Q: What surface of the target does the binder cover?

A: The target is an LSM domain-containing protein from Agaricineae. The binder, a 66-residue miniprotein with two helices, lies across its strands, a helix near its C-terminus and the loop leading into that helix. All structures and outcomes here are computed, with nothing measured in an assay.

Q: The target sequence is: MPQQTDSAARTRLCRITKDLKGQKVRVAGRVLTYDVATGLIILIDEEHALLVDVSLALDSQSREWVPERLSTIMVIGDLERTDDPLTAPPMPTRSPALKMDRRHVLRAILVVPSPDLDLSLWNAVLKEDEEEKEV

The starting binder is: GDDESKEEKKEIIKKLKEMLLPLFDFMDKPSAEDMSKEQREQLMQYFQMQIKAAFEAMKELQKAAQ

Modelled complex:
């Protein structure tokens, strides 16, 4: 029963659960779609997806950078769980089948375009860290 | 064999984790509204550089390992 006080939870999208509500998390994934009217991105990694609210983070960055579809980003933010499901951005015509809980939203503090980030290696680092702690 | 491959993978992953440590230590920013626009831009650029450096170094390690 560890008392956690360390850095923002380093987590893979598949590990986002209600247990993490209210915590600061750090995730990476690819942008599936971005709805500029709501400021919501659907972020994906493998078959998992997460709604990310980037409205405040992008305003603060003052660039006309728009998340490109399938570009890789790293996001640090606060995970919220809502009582009512959020309306997800419109899905592209040929969207993959995804597992997404529309009651989870990551309120982005920082969005980092990360074209050099290899998601396979990123996830391997996180997975090895998780396994090392299980003994 | 399998044991050598596991040890090499563990070493590569451990090195990548160390290079990404500055990203993993970001804890004290409670929300985007608490940082100025300039602070967020500087931090975003810093993390982009750290990510780029780490994964470029990893490509070199993977190439050397063949």
């Amino acid at each position: 029963m560890p008392q956690q006080t360390d850095s923002a939870a380093r987590t893979r999208l598949c590990r986002i659960t209600k247990d993490l509500k209210g915590q600061k998390v750090r995730v990476a994934g690819r942008v599936l779609t971005y709805d500029v009217a709501t400021g919501l991105i659907i972020l994906i990694d493998e078959e998992h997806a997460l709604l990310v609210d980037v409205s405040l983070a992008l305003d603060s960055q003052s660039r006309e950078w728009v998340p490109e579809r399938l570009s890789t980003i790293m996001v640090i933010g606060d995970l919220e769980r809502t009582d009512d499901p959020l309306t997800a951005p419109p899905m592209p015509t040929r969207s993959p089948a995804l597992k997404m809980d529309r009651r989870h939203v990551l309120r982005a503090i920082l969005v980092v375009p990360s074209p050099d980030l290899d998601l396979s290696l990123w996830n391997a680092v996180l997975k090895e860290d998780e396994e090392e702690k299980e003994v | 064999g399998d044991d050598e491959s596991k040890e090499e993978k563990k070493e590569i992953i451990k090195k990548l984790k160390e290079m990404l440590l500055p990203l993993f230590d970001f804890m004290d920013k409670p929300s985007a509204e608490d940082m100025s626009k300039e602070q967020r831009e500087q931090l975003m650029q810093y993390f982009q550089m750290q990510i780029k450096a780490a994964f470029e170094a990893m490509k070199e390690l993977q190439k050397a390992a063949q």

Would S5T with L21F make a stronger or a weaker candidate?

A: Much stronger, the prediction says, and both mutations are carried forward. Binder position 5 makes no lasting contact either way. On helix 1, L21 has none either, but F21 rests against target R10, W122, V125, L126 and D129. The ring plausibly reaches surface that leucine cannot, though the mutations are not tested separately.

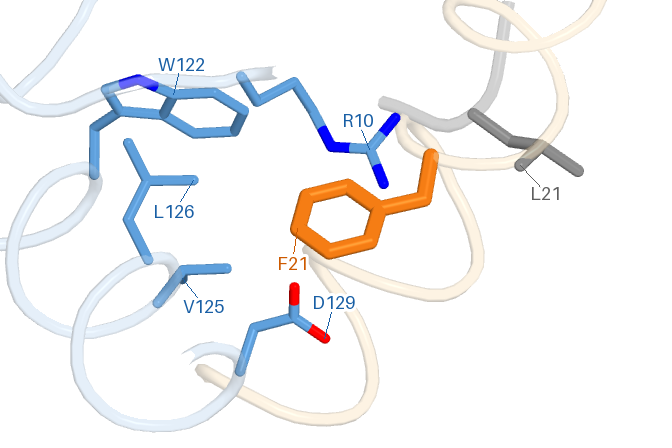
L21F beside target R10, W122, V125, L126 and D129, with the old side chain gray, the new one orange and target residues blue. Throughout, dashed lines are the polar contacts of just the one model drawn; some don't hold up in repeat predictions, and the text doesn't count them.

Q: Is the F55Q variant a stronger binder than the best design so far, or a weaker one?

A: A far weaker one, as modelled. On helix 2, F55 covers target D116, L117, D118, L121 and W122. Glutamine hydrogen-bonds to the target backbone but gives up L117 and W122, which suggests that polar bonds cannot replace this hydrophobic cover.

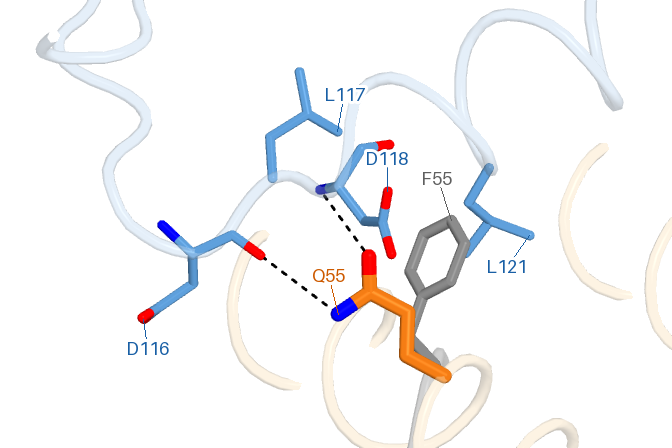
F55Q near target D116, L117, D118 and L121, with the old binder laid onto the new pose.

Q: Does L43F with I51V leave binding unchanged?

A: No, predicted binding falls sharply. Both sit on helix 2. F43 loses leucine's contact with target L110, while V51 only grazes target L117, where isoleucine meets both M74 and L117. Either loss could be responsible.

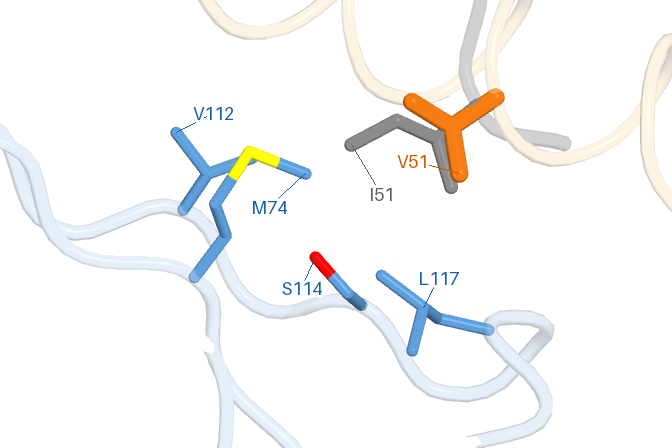
I51V with target M74, V112, S114 and L117.

Q: Would I13W with L43W be a stronger or a weaker candidate?

A: Weaker, it seems from the prediction. W13 keeps target A124, V125 and E128, and W43 keeps L110. However, binder I12 and L16 lose target L121, and binder F21 loses W122, so the bulky rings may shift how helix 1 sits.

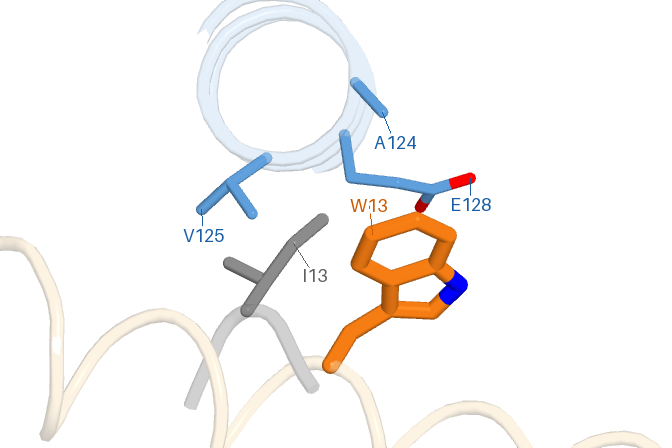
I13W near target A124, V125 and E128, with the old binder laid onto the new pose.

Q: Which better describes the R40K variant, stronger or weaker?

A: Neither; it is predicted to bind about equally, so R40 stays. This helix 2 arginine only brushes target L56, S60, I109 and L110, while lysine settles against L110. Keeping a long, positive side chain probably changes little.

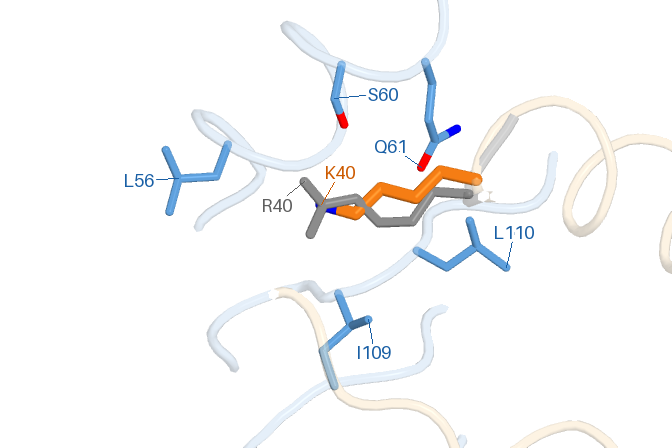
R40K with target L56, S60, Q61, I109 and L110.

Q: Does I51V with F55M leave binding unchanged?

A: No, computed binding drops steeply. V51 keeps target L117 but loses M74, and M55 keeps target L117 and D118 but loses D116, L121 and W122. Both remain hydrophobic, so size and shape appear to matter too.

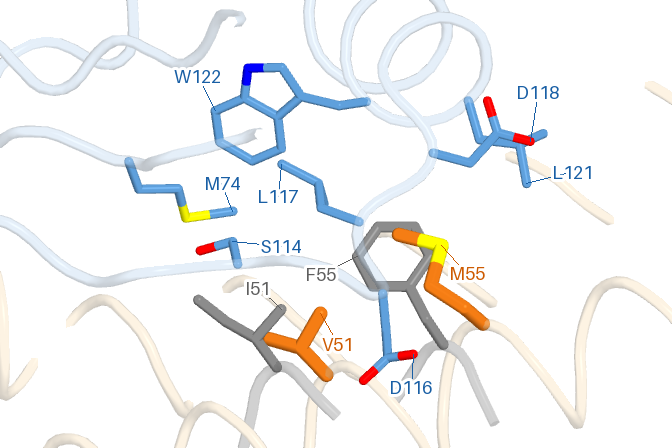
F55M and I51V with target M74, D116, L117, D118, L121 and W122.

Q: Would A32T with I51W make a stronger or a weaker candidate?

A: Far weaker, by prediction. Beforehand, A32 in the binder's loop touches target I109, and I51 touches M74 and L117. The variant cannot be placed reliably, so its contacts offer no explanation. Crowding by tryptophan is only a guess.

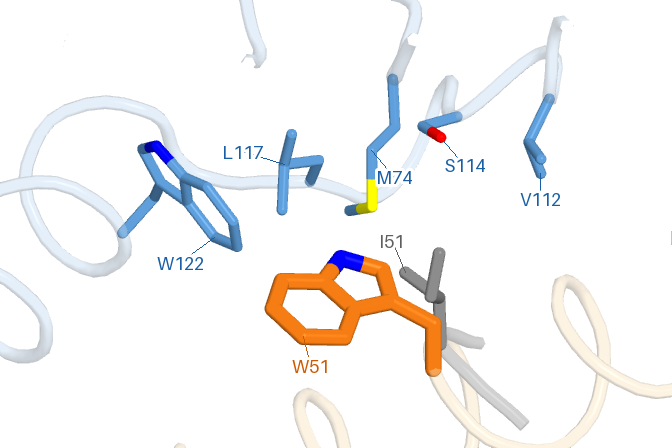
I51W with target M74, V112, S114, L117 and W122.

Q: Is the F47Q variant stronger than the best design so far, or weaker?

A: A stronger binder, as modelled, and the mutation is kept. On helix 2, F47 lies against target L110 and V112. Glutamine retains V112 and hydrogen-bonds to target R26, while binder D28 gains target I76. A polar group seems to suit a spot within reach of that arginine.

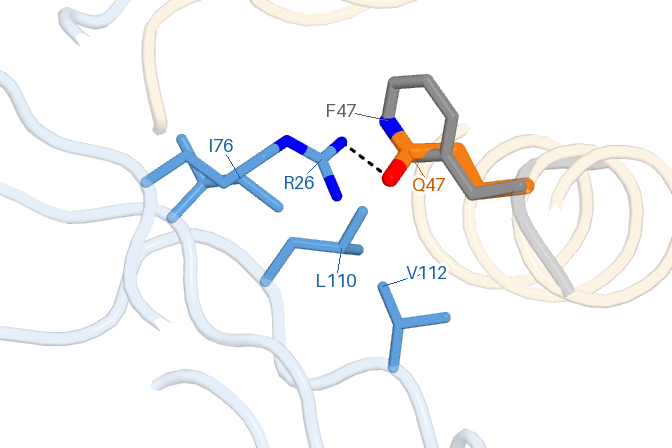
F47Q with target R26, I76, L110 and V112.

Q: Does F21H with K52A leave binding unchanged?

A: No, predicted binding goes down a long way. Binder position 52 touches target D116 as lysine or alanine, but H21 has no stable hold on the patch around target W122, V125 and L126. Smaller, more polar histidine may fit it poorly, though removing the lysine's charge could also contribute.

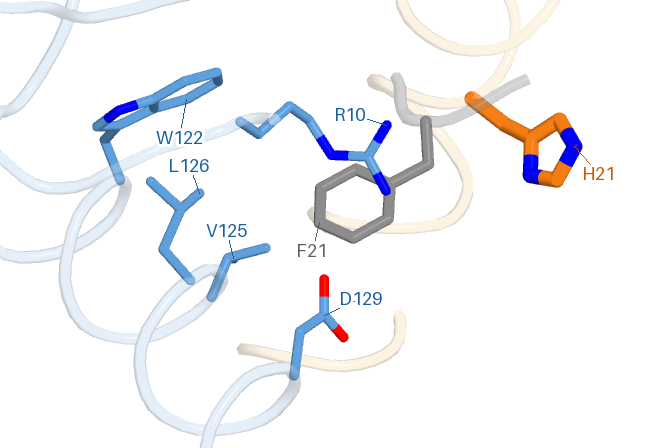
F21H with target R10, W122, V125, L126 and D129.

Q: With Q47 in place, would R40K be a stronger or a weaker candidate?

A: Neither; it seems equivalent in the prediction, and R40 stays. Here arginine touches target S60, Q61 and L110 and hydrogen-bonds to the I109 backbone. Lysine merely skims I109 and L110, so those arginine contacts apparently add little.

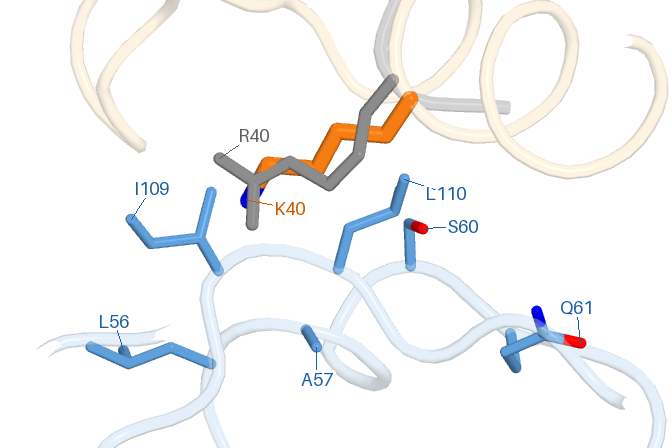
R40K with target S60, Q61, I109 and L110.

Q: Which better describes D25K with F55Q, a stronger binder or a weaker one?

A: A much weaker one, by prediction. Reversing the charge at binder position 25 removes a salt bridge to target R10, although binder D28 picks one up. Q55 loses target L121 and W122. Both changes could hurt, and F55Q has already fared badly alone.

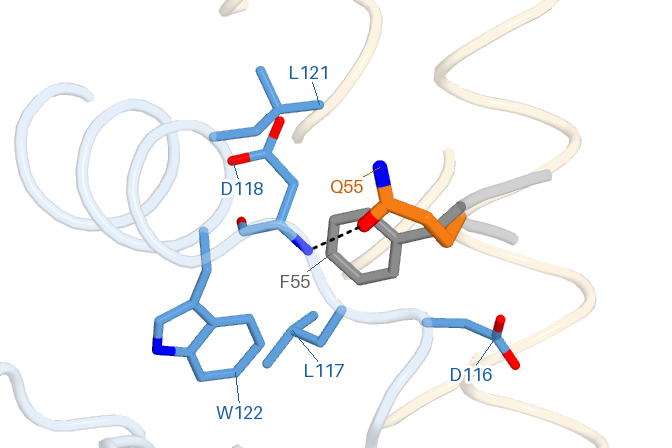
F55Q with target D116, L117, D118, L121 and W122.

Q: Does P30R with E56Q leave binding unchanged?

A: No, predicted binding goes up, and both are carried forward. At the end of helix 1, R30 loses proline's backbone hydrogen bond to target K24 and only grazes Q3 and Q4, but binder K29 and S31 gain backbone hydrogen bonds to target T5. On helix 2, Q56 removes a negative charge beside target D116. The new bonds, the reduced repulsion or both may help.

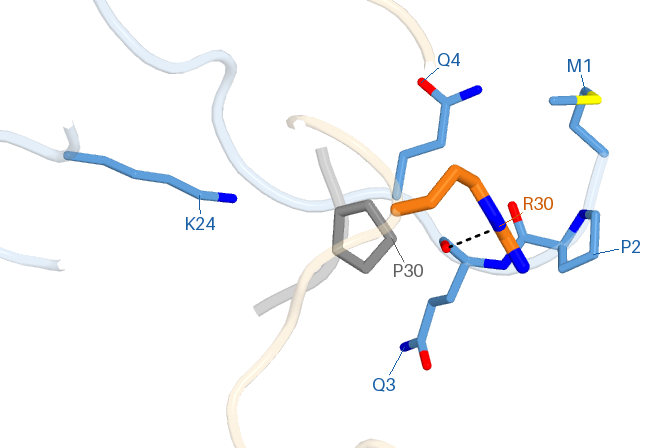
P30R with target M1, P2, Q3, Q4 and K24.

Q: Would R30L with A32L be a stronger or a weaker candidate?

A: Weaker, the modelling suggests. The L30 backbone bonds to target K24, and L32 nestles against target I76, I109 and L110, where alanine makes only glancing contact. Yet binder K29 loses its bonds to target T5, which may outweigh the added hydrophobic contact.

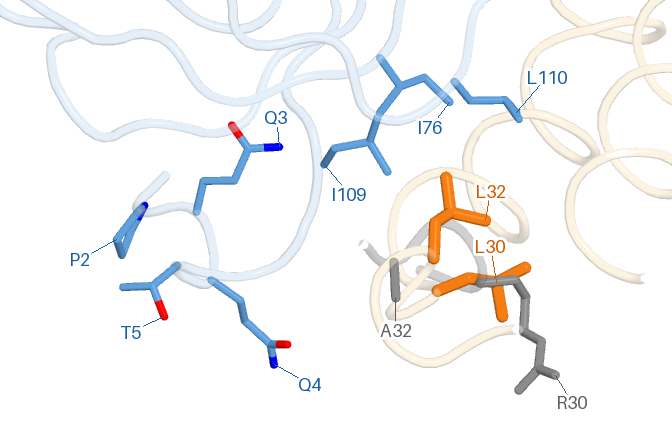
A32L and R30L with target Q3, Q4, T5, I76, I109 and L110.

Q: Is M44A with F55Q stronger than the best design so far, or weaker?

A: Weaker, as computed. On helix 2, position 44 trades target P113 for V112. Q55 stays near the ring's former partners and bonds to the target backbone, but binder I12 loses target L121, and binder L20 and F21 lose W122. The cost may lie in loosening helix 1.

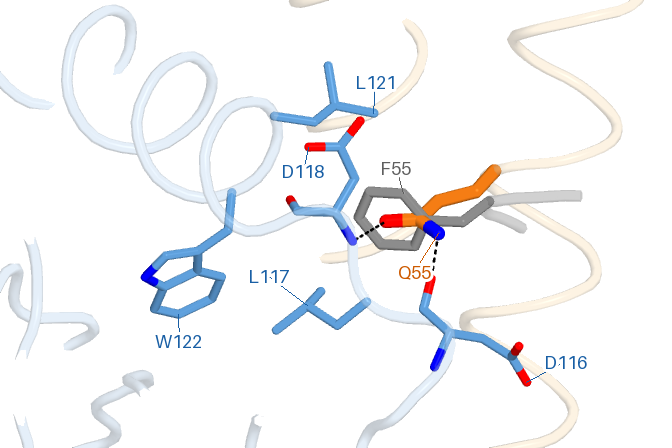
F55Q with target D116, L117, D118, L121 and W122.

Q: Does K29R with S31D leave binding unchanged?

A: No, binding is expected to go down. R29 exchanges target T5 and S7 for Q4 and D6, while D31 loses serine's backbone bonds to target T5 and K24. Again, the hold on T5 may matter.

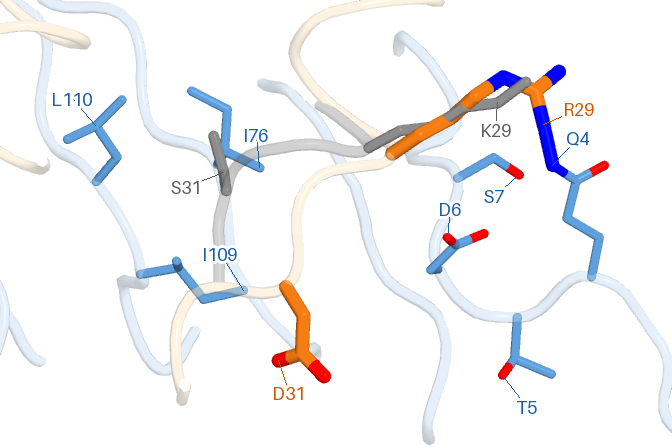
K29R and S31D with target Q4, T5, D6 and S7.

Q: Would L20Y with M44A make a stronger or a weaker candidate?

A: Much weaker, according to the prediction. On helix 1, L20 touches target W122, whereas tyrosine finds no steady partner, perhaps being too large or polar. Position 44 moves from target P113 to L110, and binder Q48 loses its bond to the P113 backbone. Neither mutation is tested alone.

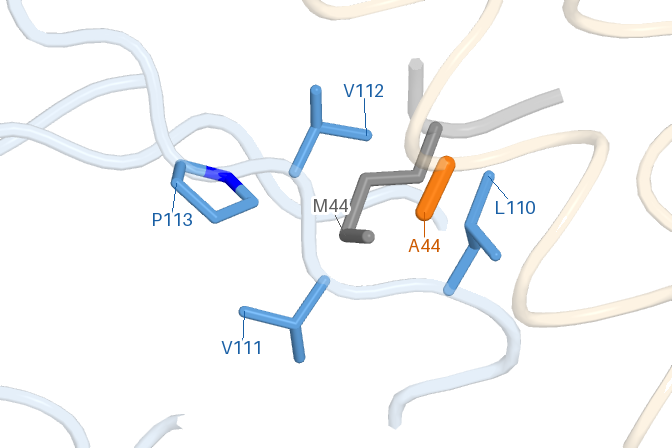
M44A with target L110, V111, V112 and P113.

Q: Which design comes out best overall?

A: The one carrying S5T, L21F, P30R, F47Q and E56Q. It is predicted to bind far better than the start, with a confidently modelled interface. Its sequence is: GDDETKEEKKEIIKKLKEMLFPLFDFMDKRSAEDMSKEQREQLMQYQQMQIKAAFQAMKELQKAAQ

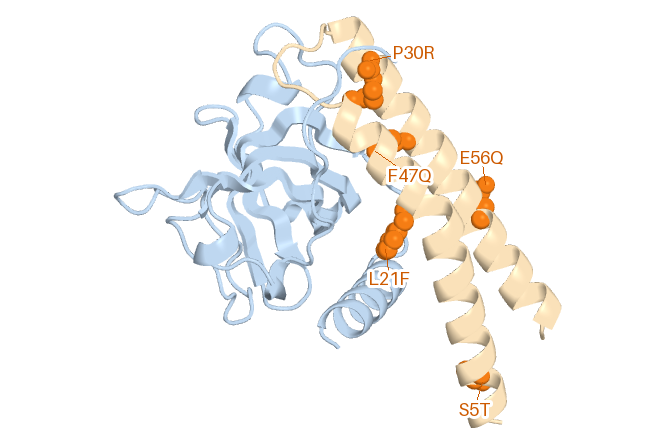
The final complex, with the target pale blue, the binder pale orange and side chains that differ from the start as orange spheres.

Q: What does this target want from a binder?

A: The predictions favor well-fitted hydrophobic cover over target L117, L121, W122, V125 and L126. On the binder, that means phenylalanine at 21 and 55, supported by I13, L16, L20 and I51; of these, only position 55 is tested alone.

Around that core, they favor glutamine at binder position 47 to bond with target R26. The best design also has D25 paired with target R10, a neutral residue at 56 beside target D116, and backbone bonds from K29 and S31 to target T5, though the evidence for these comes from paired mutations. Binder position 40 accepts arginine or lysine.

The predictions disfavor candidates with smaller or polar replacements for the two phenylalanines, valine or tryptophan at 51, or bulkier residues at 13, 20, 32 or 43. Extra contacts seem to help little when they come at the expense of the core.